Interviewer: The target is a nucleotidyltransferase domain-containing protein from Bacteroidota.

Target sequence: MDTATREYLLAKKEKVSKQFKKVMQELYGERLAKVILYGSYARGDFHEESDIDFLVVLNDESINTFREVKFVNEQINKIVLEWSMAISFVPMNIKRFEKAKTPLLHFIRKEGKIL

Starting minibinder: MSIISESFMRAIVKQFAFYGGDSKKLEKVLMKVFEKNEDADDKELAKKIKKAYKKKGLSDGEQKILSLVLADFFDIDQ

Predicted starting complex, target first:
């Protein structure tokens, strides 16, 4: 990937990340514990087809994951359309984020960037 | 927009591919299961995904990585 394309994507990632966090704050309010950028954009090894990966940690004791996905989907799609950038969205309650020992969560805790 | 859960599905299939799984097969399974189970909780979704994926055979390696990816994205009992 050439330097100009990389700089363009990094600038776009910054703008998308800020808007995504703002939208999550508006939708969730005090339920929102943190928004974490992970994956190739957090590591820096993204390519032109890479999506931006966000983990959204919620203060709830439990969640229905698919209901949260449906709740935010329209707002995520607006961001995707505005910026022409694919987004991966994963919701999780804070207790599970802190305790679960899966490979994905290991990498997110190690390499994720709290926004 | 017919793809209500595209952002979530993208995360799952990408992680499954990272584990060495058949991401195209899983994607087809997820599309069908999500369409038919809009009100299911995490345990129900994971069970139905696993059942649908197994219909066409499941190797020992696939069973392990399917269990891993489901545990990554769904709050399921052990």
């Amino acid at each position: 990937m050439d330097t100009a394309t990389r700089e363009y994507l990094l600038a776009k990632k910054e703008k998308v990340s800020k808007q995504f966090k703002k939208v999550m704050q508006e939708l969730y309010g005090e339920r929102l514990a943190k928004v974490i950028l992970y994956g190739s954009y957090a590591r820096g090894d993204f390519h032109e087809e890479s999506d931006i990966d966000f983990l959204v940690v919620l203060n709830d004791e439990s969640i229905n994951t698919f209901r949260e996905v449906k709740f935010v989907n329209e707002q995520i799609n607006k961001i995707v359309l505005e910026w022409s950038m694919a987004i991966s969205f994963v919701p999780m309650n804070i207790k599970r984020f802190e305790k679960a020992k899966t490979p994905l969560l290991h990498f997110i805790r190690k390499e994720g960037k709290i926004l | 927009m017919s793809i209500i859960s595209e952002s979530f599905m993208r995360a799952i299939v990408k992680q499954f591919a990272f584990y060495g799984g058949d991401s195209k097969k899983l994607e087809k399974v997820l599309m069908k299961v999500f369409e038919k189970n809009e009100d299911a909780d995490d345990k129900e979704l994971a069970k139905k995904i696993k059942k649908a994926y197994k219909k066409k055979g499941l190797s020992d390696g696939e069973q392990k990585i399917l269990s891993l990816v489901l545990a990554d994205f769904f709050d399921i009992d052990q």

Designer: All structures and outcomes here are computed predictions of the interface, not measurements.

Interviewer: The first step is Glu6Ala + Asp75Gln. What do the original residues do?

Designer: Glu6, in the binder's first helix, grazes the target's Asn73, and Asp75, in its tail, rests against the target's Arg96. Predicted binding is weaker. Gln75 keeps that packing, while Ala6 finds no stable partner. Binder Ser7 loses its backbone hydrogen bond to the target's Phe89, and binder Lys14 its salt bridge to Asp51, so the first helix may be less well seated.

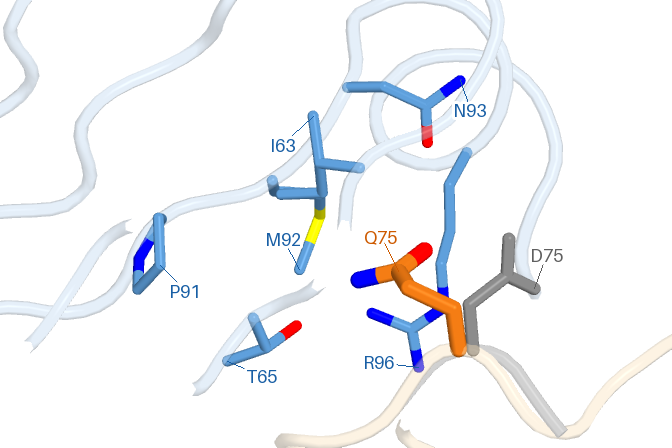
Asp75Gln near target Ile63, Asn93 and Arg96, with the old side chain gray, the new one orange and the target's residues blue. Here and below, any dashes link polar atoms that lie close in one sampled model; the text counts only contacts that most of the models share.

Interviewer: Back on the starting design, what about Ser7Ala + Val13Leu?

Designer: Ser7 lies against the target's Ser88 and bonds backbone to backbone with Phe89; Val13 has no lasting contact. The variant scores above the start, and both substitutions carry forward. Ala7 keeps the old contacts and adds the target's Ile76, while Leu13 stays off the interface. A small nonpolar side chain plausibly suits that spot, though leucine could also help by stabilizing the helix.

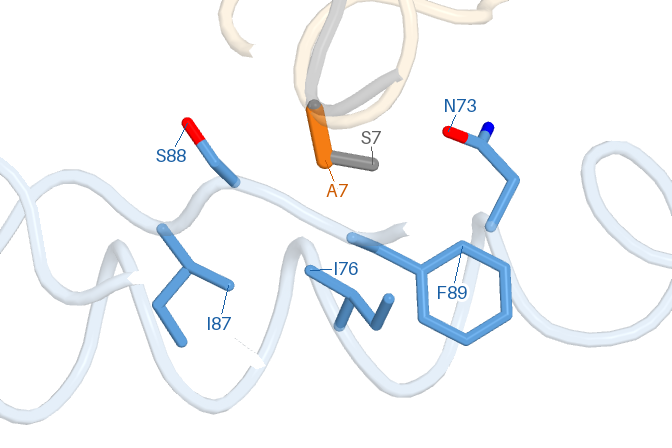
Ser7Ala beside target Ile76, Ser88 and Phe89.

Interviewer: How does Ile4Val + Phe34Leu fare?

Designer: Ile4, in the opening loop, packs against the target's Asn73 and hydrogen-bonds to it through the backbone. Phe34, in the second helix, leans on the target's Phe66. The result is level with the best design so far, so neither is kept. Val4 only brushes Phe66, but binder Ser5 takes over at Asn73. Leu34 still covers Phe66, suggesting that an aliphatic side chain can serve there.

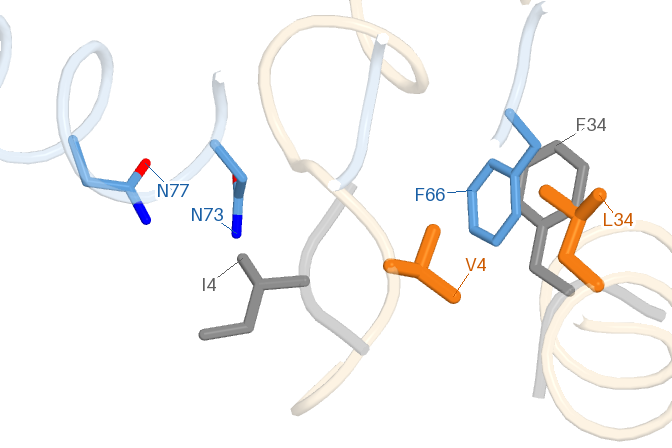
Ile4Val + Phe34Leu with target Phe66, Asn73 and Asn77.

Interviewer: And Phe8Leu + Asp42Ala + Phe73Tyr?

Designer: Binder Phe8 sits against the target's Thr65, Val69 and Pro91. Asp42, in the third helix, hydrogen-bonds to Thr65, and Phe73, in the fourth, packs against the target's Val90 and Leu104. This variant underperforms badly in silico, with no reliable placement on the target. Shrinking a ring, removing a hydrogen-bonding group and adding a hydroxyl to a nonpolar patch could each cost something.

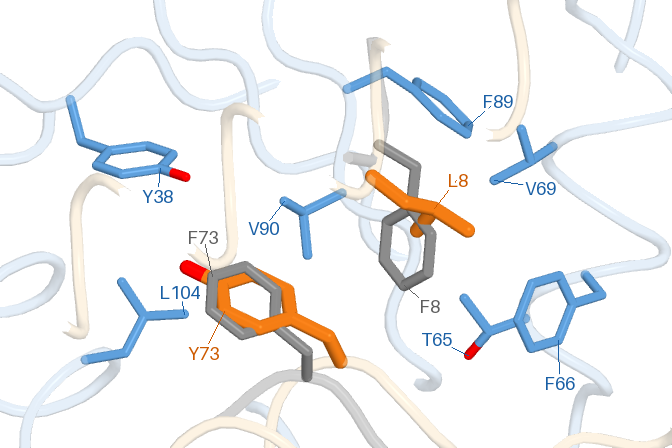
Phe73Tyr and Phe8Leu with target Thr65, Val69, Val90 and Leu104.

Interviewer: What happens with Ala11Gly + Phe34Gln + Glu38Asp?

Designer: Ala11 lightly meets the target's Tyr38 and the strand from Ser88 to Val90. Phe34 covers Phe66, and the backbone of loop residue Glu38 bonds to the target's Lys70. Predicted binding is much weaker. Gly11 only skims Ser88, Gln34 stays on Phe66, and the Asp38 backbone bonds to the target's Asn64 and Arg67 instead. Glycine may loosen the helix, and polar glutamine is probably a poorer cover for Phe66 than phenylalanine or leucine.

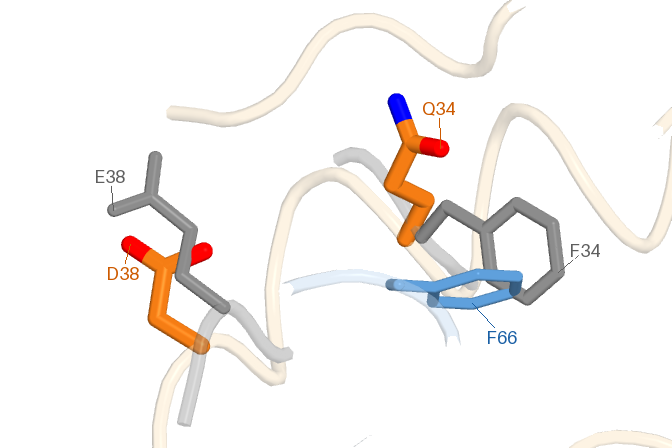
Glu38Asp and Phe34Gln near target Phe66, with the old binder laid onto the new pose.

Interviewer: What does Phe8Tyr + Asp75Gln do?

Designer: Phe8 occupies the target's Thr65, Val69 and Pro91 patch, and Asp75 lies against Arg96. The pair scores far below the best design so far. Tyr8 retains those neighbors and Gln75 adds the target's Ile63, but binder Asp72 and Phe74 lose their backbone bonds to Arg96. The hydroxyl may be costly to bury, although Gln75 also appeared in an earlier loss.

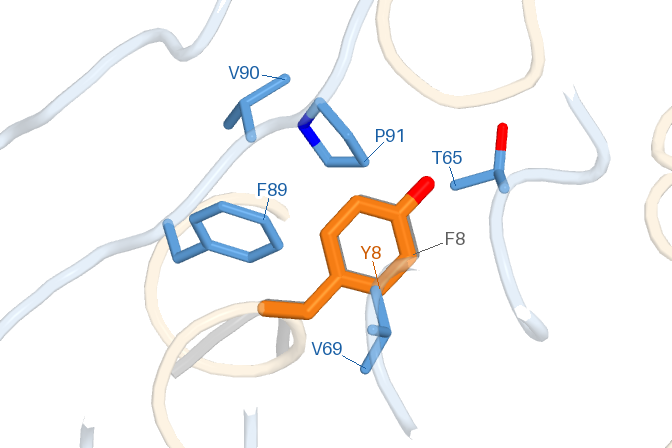
Phe8Tyr among target Thr65, Val69 and Pro91.

Interviewer: Take Phe8Glu + Glu38Pro + Asp42Glu.

Designer: These replace the binder's ring on Val69 and Pro91, the residue whose backbone meets Lys70, and its hydrogen-bonding partner for Thr65. In silico it falls far short, and the complex cannot be modelled with confidence. A charge in Phe8's largely nonpolar site is a likely cause, though the longer Glu42 might also miss Thr65.

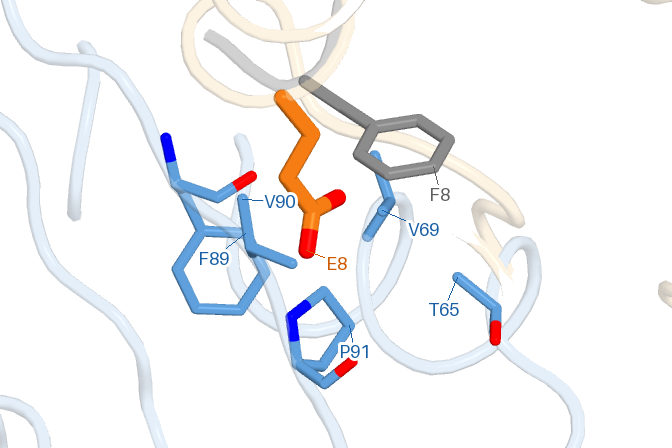
Phe8Glu near target Thr65, Val69 and Pro91, with the variant laid onto the earlier design's pose.

Interviewer: How about Phe8Ile + Arg10Lys?

Designer: Phe8 fills that same site, and Arg10, on the same helix, now packs against the target's Ala86. Predicted binding becomes far weaker. Ile8 makes only glancing contact with Thr65, Phe89 and Pro91, Lys10 holds no partner, and binder Ala7 loses its backbone bond to Phe89. Branched isoleucine probably cannot fill the space of a flat ring, though lysine may share the blame.

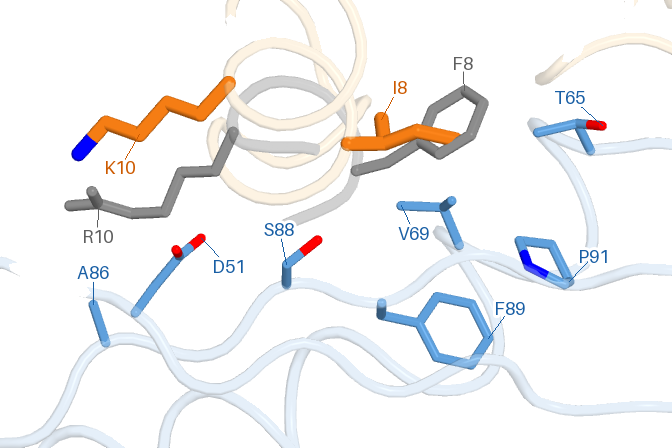
Phe8Ile + Arg10Lys with target Thr65, Ala86, Phe89 and Pro91.

Interviewer: What comes of Ser5Gly + Gln15Arg + Glu38Pro?

Designer: Ser5, in the opening loop, touches the target's Phe66; Gln15, in the first helix, touches Leu104; and the Glu38 backbone bonds to Lys70. The variant outperforms the best design so far in silico, and all three carry forward. Gly5 takes over the backbone bond to Asn73 from binder Ile4, and Arg15 reaches the target's Phe107 as well as Leu104. Pro38 keeps the Lys70 bond, while binder Asp39 gains a salt bridge to that lysine. Arginine stacking on a ring and proline steadying the loop are both plausible gains, but neither is isolated.

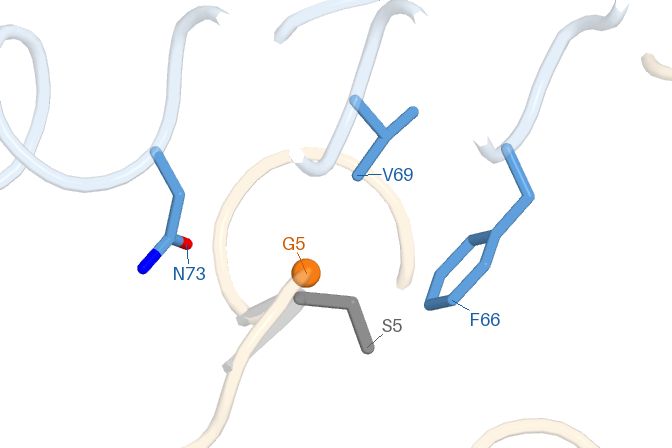
Ser5Gly beside target Phe66, Val69 and Asn73.

Interviewer: On that design, what about Asp72Glu + Asp75Asn?

Designer: Asp72, in the fourth helix, hydrogen-bonds to the target's Thr102 and the Leu104 backbone, and through its own backbone to Arg96, which Asp75 also touches. Predicted binding is essentially unchanged, so neither is adopted. Glu72 trades the Thr102 bond for packing and keeps the others, while binder Tyr19 leaves the target's Pro103. Asn75 still meets Arg96, suggesting that charge is dispensable there.

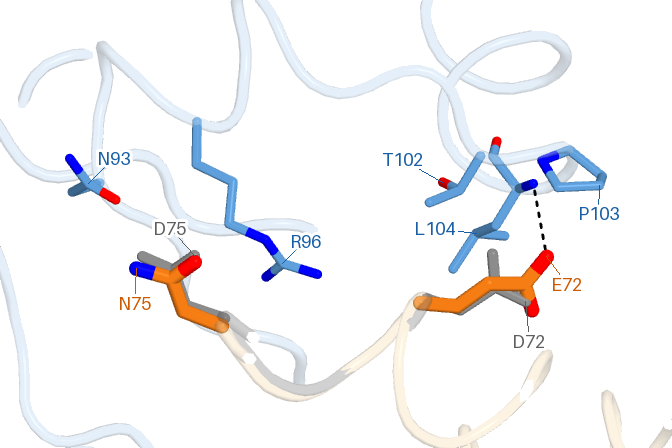
Asp72Glu + Asp75Asn with target Arg96, Thr102 and Leu104.

Interviewer: And Ala71Val + Phe73Arg?

Designer: The backbone of binder Ala71 bonds to the target's Arg96, and Phe73 covers Val90 and Leu104. This scores well below the best design so far, by a large margin. Val71 keeps its bond, but Arg73 holds only Val90, and binder Asp72 loses its bond to Arg96. A charged side chain probably suits this hydrophobic patch poorly, and valine may also strain the helix.

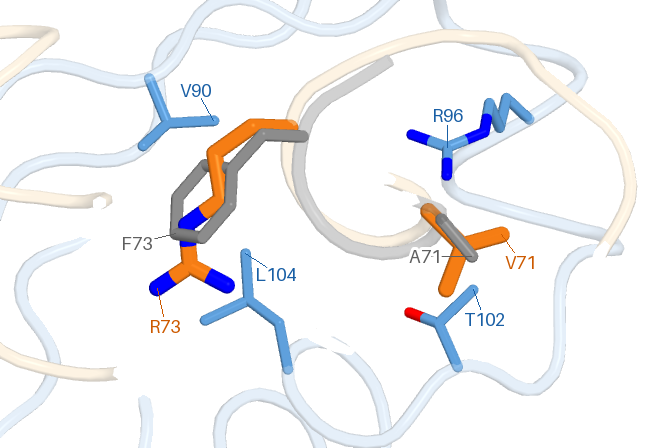
Phe73Arg and Ala71Val with target Val90, Arg96 and Leu104.

Interviewer: What does Ile4Val + Asp72Glu give?

Designer: Ile4 now rests on the target's Lys70, and Asp72 bonds to Arg96, Thr102 and Leu104. The two designs score about alike, so nothing is kept. Val4 brushes Phe66, Lys70 and Asn73, while Glu72 again packs against Thr102 and binder Tyr19 leaves Pro103. The packing at position 4 appears to contribute little.

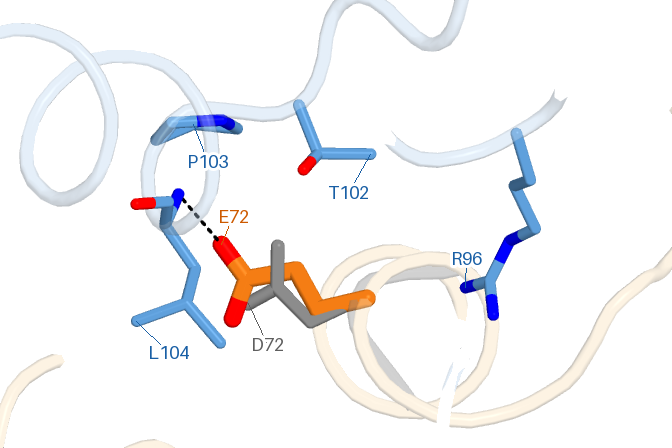
Asp72Glu beside target Arg96, Thr102, Pro103 and Leu104.

Interviewer: Consider Arg10Lys + Ala11Ile + Leu45Glu.

Designer: Arg10 touches the target's Ala86, Ala11 sits lightly by Tyr38, Ser88 and Val90, and Leu45, in the third helix, packs against Phe66. Modelled binding weakens sharply. Lys10 has no stable contact, Ile11 only grazes the strand, and Glu45 stays on Phe66. Binder Ala7 loses its hold on Ser88 and Phe89, and Gly5 its bond to Asn73. Isoleucine may push the first helix away, while glutamate puts a charge against a nonpolar ring.

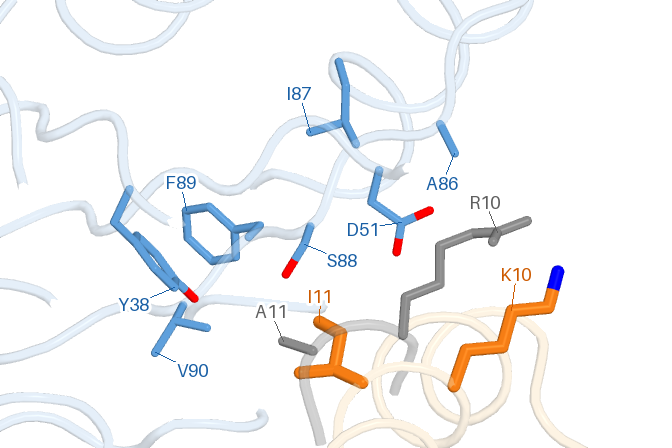
Ala11Ile and Arg10Lys with target Tyr38, Ala86, Ser88, Phe89 and Val90.

Interviewer: How does Gly5Ala + Asp72Glu + Asp75Glu compare?

Designer: The Gly5 backbone bonds to the target's Asn73, Asp72 to the region around Thr102, and Asp75 lies on Arg96. It performs on a par in silico and is set aside. Ala5 loses its bond, Glu72 behaves as before, and Glu75 moves over to hydrogen-bond with the target's Ser62, Ile63 and Asn93. Binder Asp39 loses its salt bridge, so gains and losses may cancel.

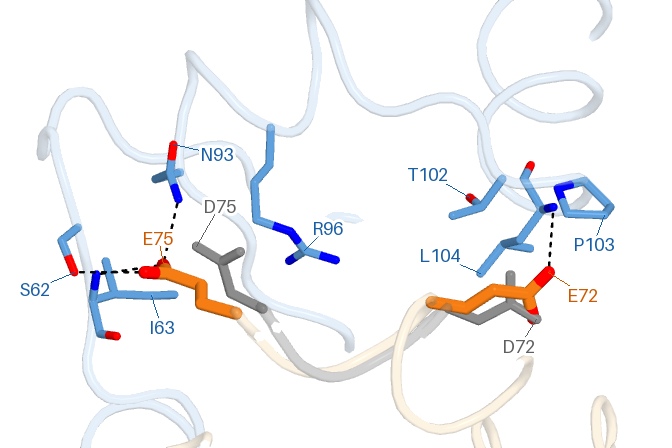
Asp72Glu and Asp75Glu with target Ser62, Ile63, Asn93 and Thr102.

Interviewer: What about Glu6Asp + Arg10Lys + Leu68Tyr?

Designer: Glu6 grazes the target's Asn73, Arg10 meets Ala86, and Leu68, in the fourth helix, packs against Pro103. The variant scores below the best design so far. Each new residue keeps its partner, but binder Ile4 and Asp39 let go of Lys70, and Gly5 loses its Asn73 bond. The contacts do not single out a cause, though every step containing Lys10 has lost ground.

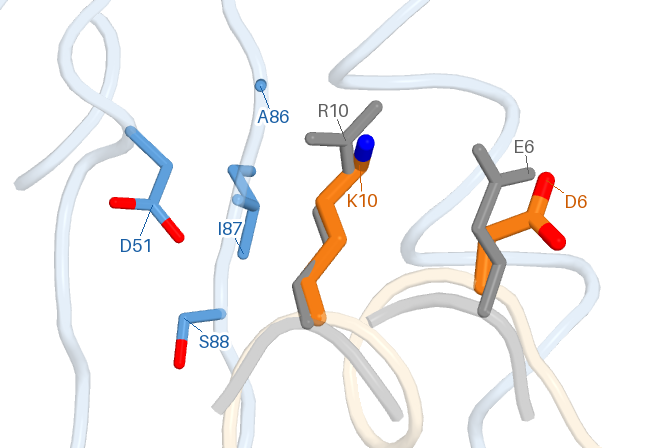
Arg10Lys and Glu6Asp with target Asp51, Ala86, Ile87 and Ser88.

Interviewer: And Asp41Ser + Asp72Glu?

Designer: Asp41, in a binder loop, only skims the target's Asn64, while Asp72 bonds to Arg96, Thr102 and Leu104. Predicted binding holds steady, and the pair is not retained. Ser41 is just as peripheral, and Glu72 keeps the Arg96 and Leu104 bonds while binder Tyr19 again leaves Pro103. Either acid seems to serve at position 72.

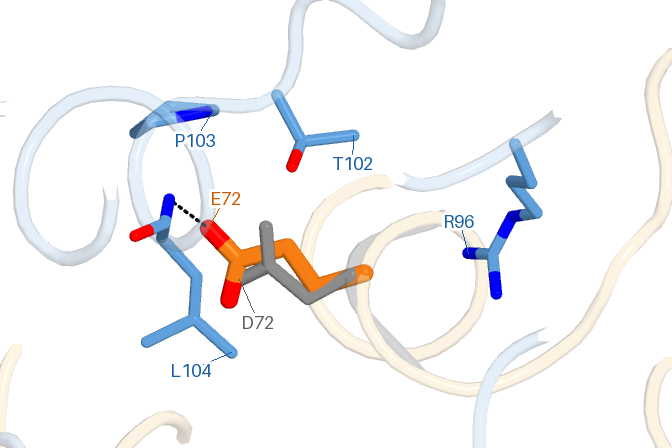
Asp72Glu with target Arg96, Thr102, Pro103 and Leu104.

Interviewer: Which design is best overall?

Designer: The one carrying Ser5Gly + Ser7Ala + Val13Leu + Gln15Arg + Glu38Pro. It scores above the start, with a confidently predicted interface.

Final sequence: MSIIGEAFMRAILKRFAFYGGDSKKLEKVLMKVFEKNPDADDKELAKKIKKAYKKKGLSDGEQKILSLVLADFFDIDQ

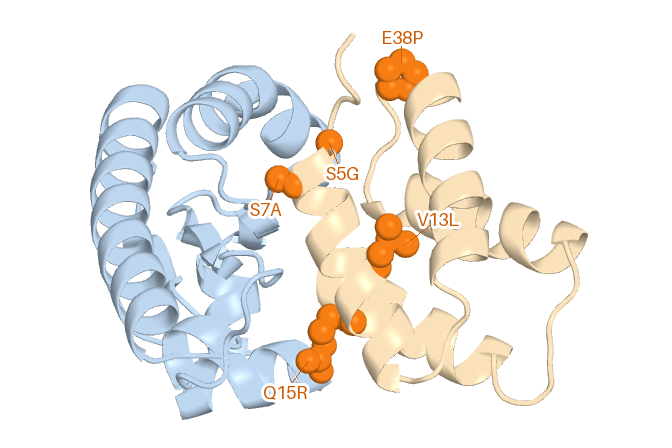
The final complex, with the target pale blue, the binder pale orange and side chains that differ from the start as orange spheres.

Interviewer: What does this target want from a binder?

Designer: The predictions favor phenylalanine at binder position 8, against the target's Thr65, Val69 and Pro91, and at 73, against Val90 and Leu104. Every replacement there came with a large loss, though always alongside other substitutions. They also favor nonpolar residues at 34 and 45 over the target's Phe66, and alanines at 7 and 11, where the first helix meets the strand around Phe89.

Among polar contacts, the favored design has Arg15 reaching the target's Phe107, Lys14 pairing with Asp51 and Asp53, Asp42 bonding to Thr65, and an acid at 72 by the Leu104 backbone. Its Pro38 and Asp39 engage Lys70, and its backbone holds Arg96. Binder positions 4 and 41 look tolerant, as does 75 for asparagine or glutamate.

The predictions argue against charges or polar groups on the hydrophobic patches, glycine or bulk at 11, lysine at 10, and anything that disturbs the backbone bond between binder position 7 and the target's Phe89.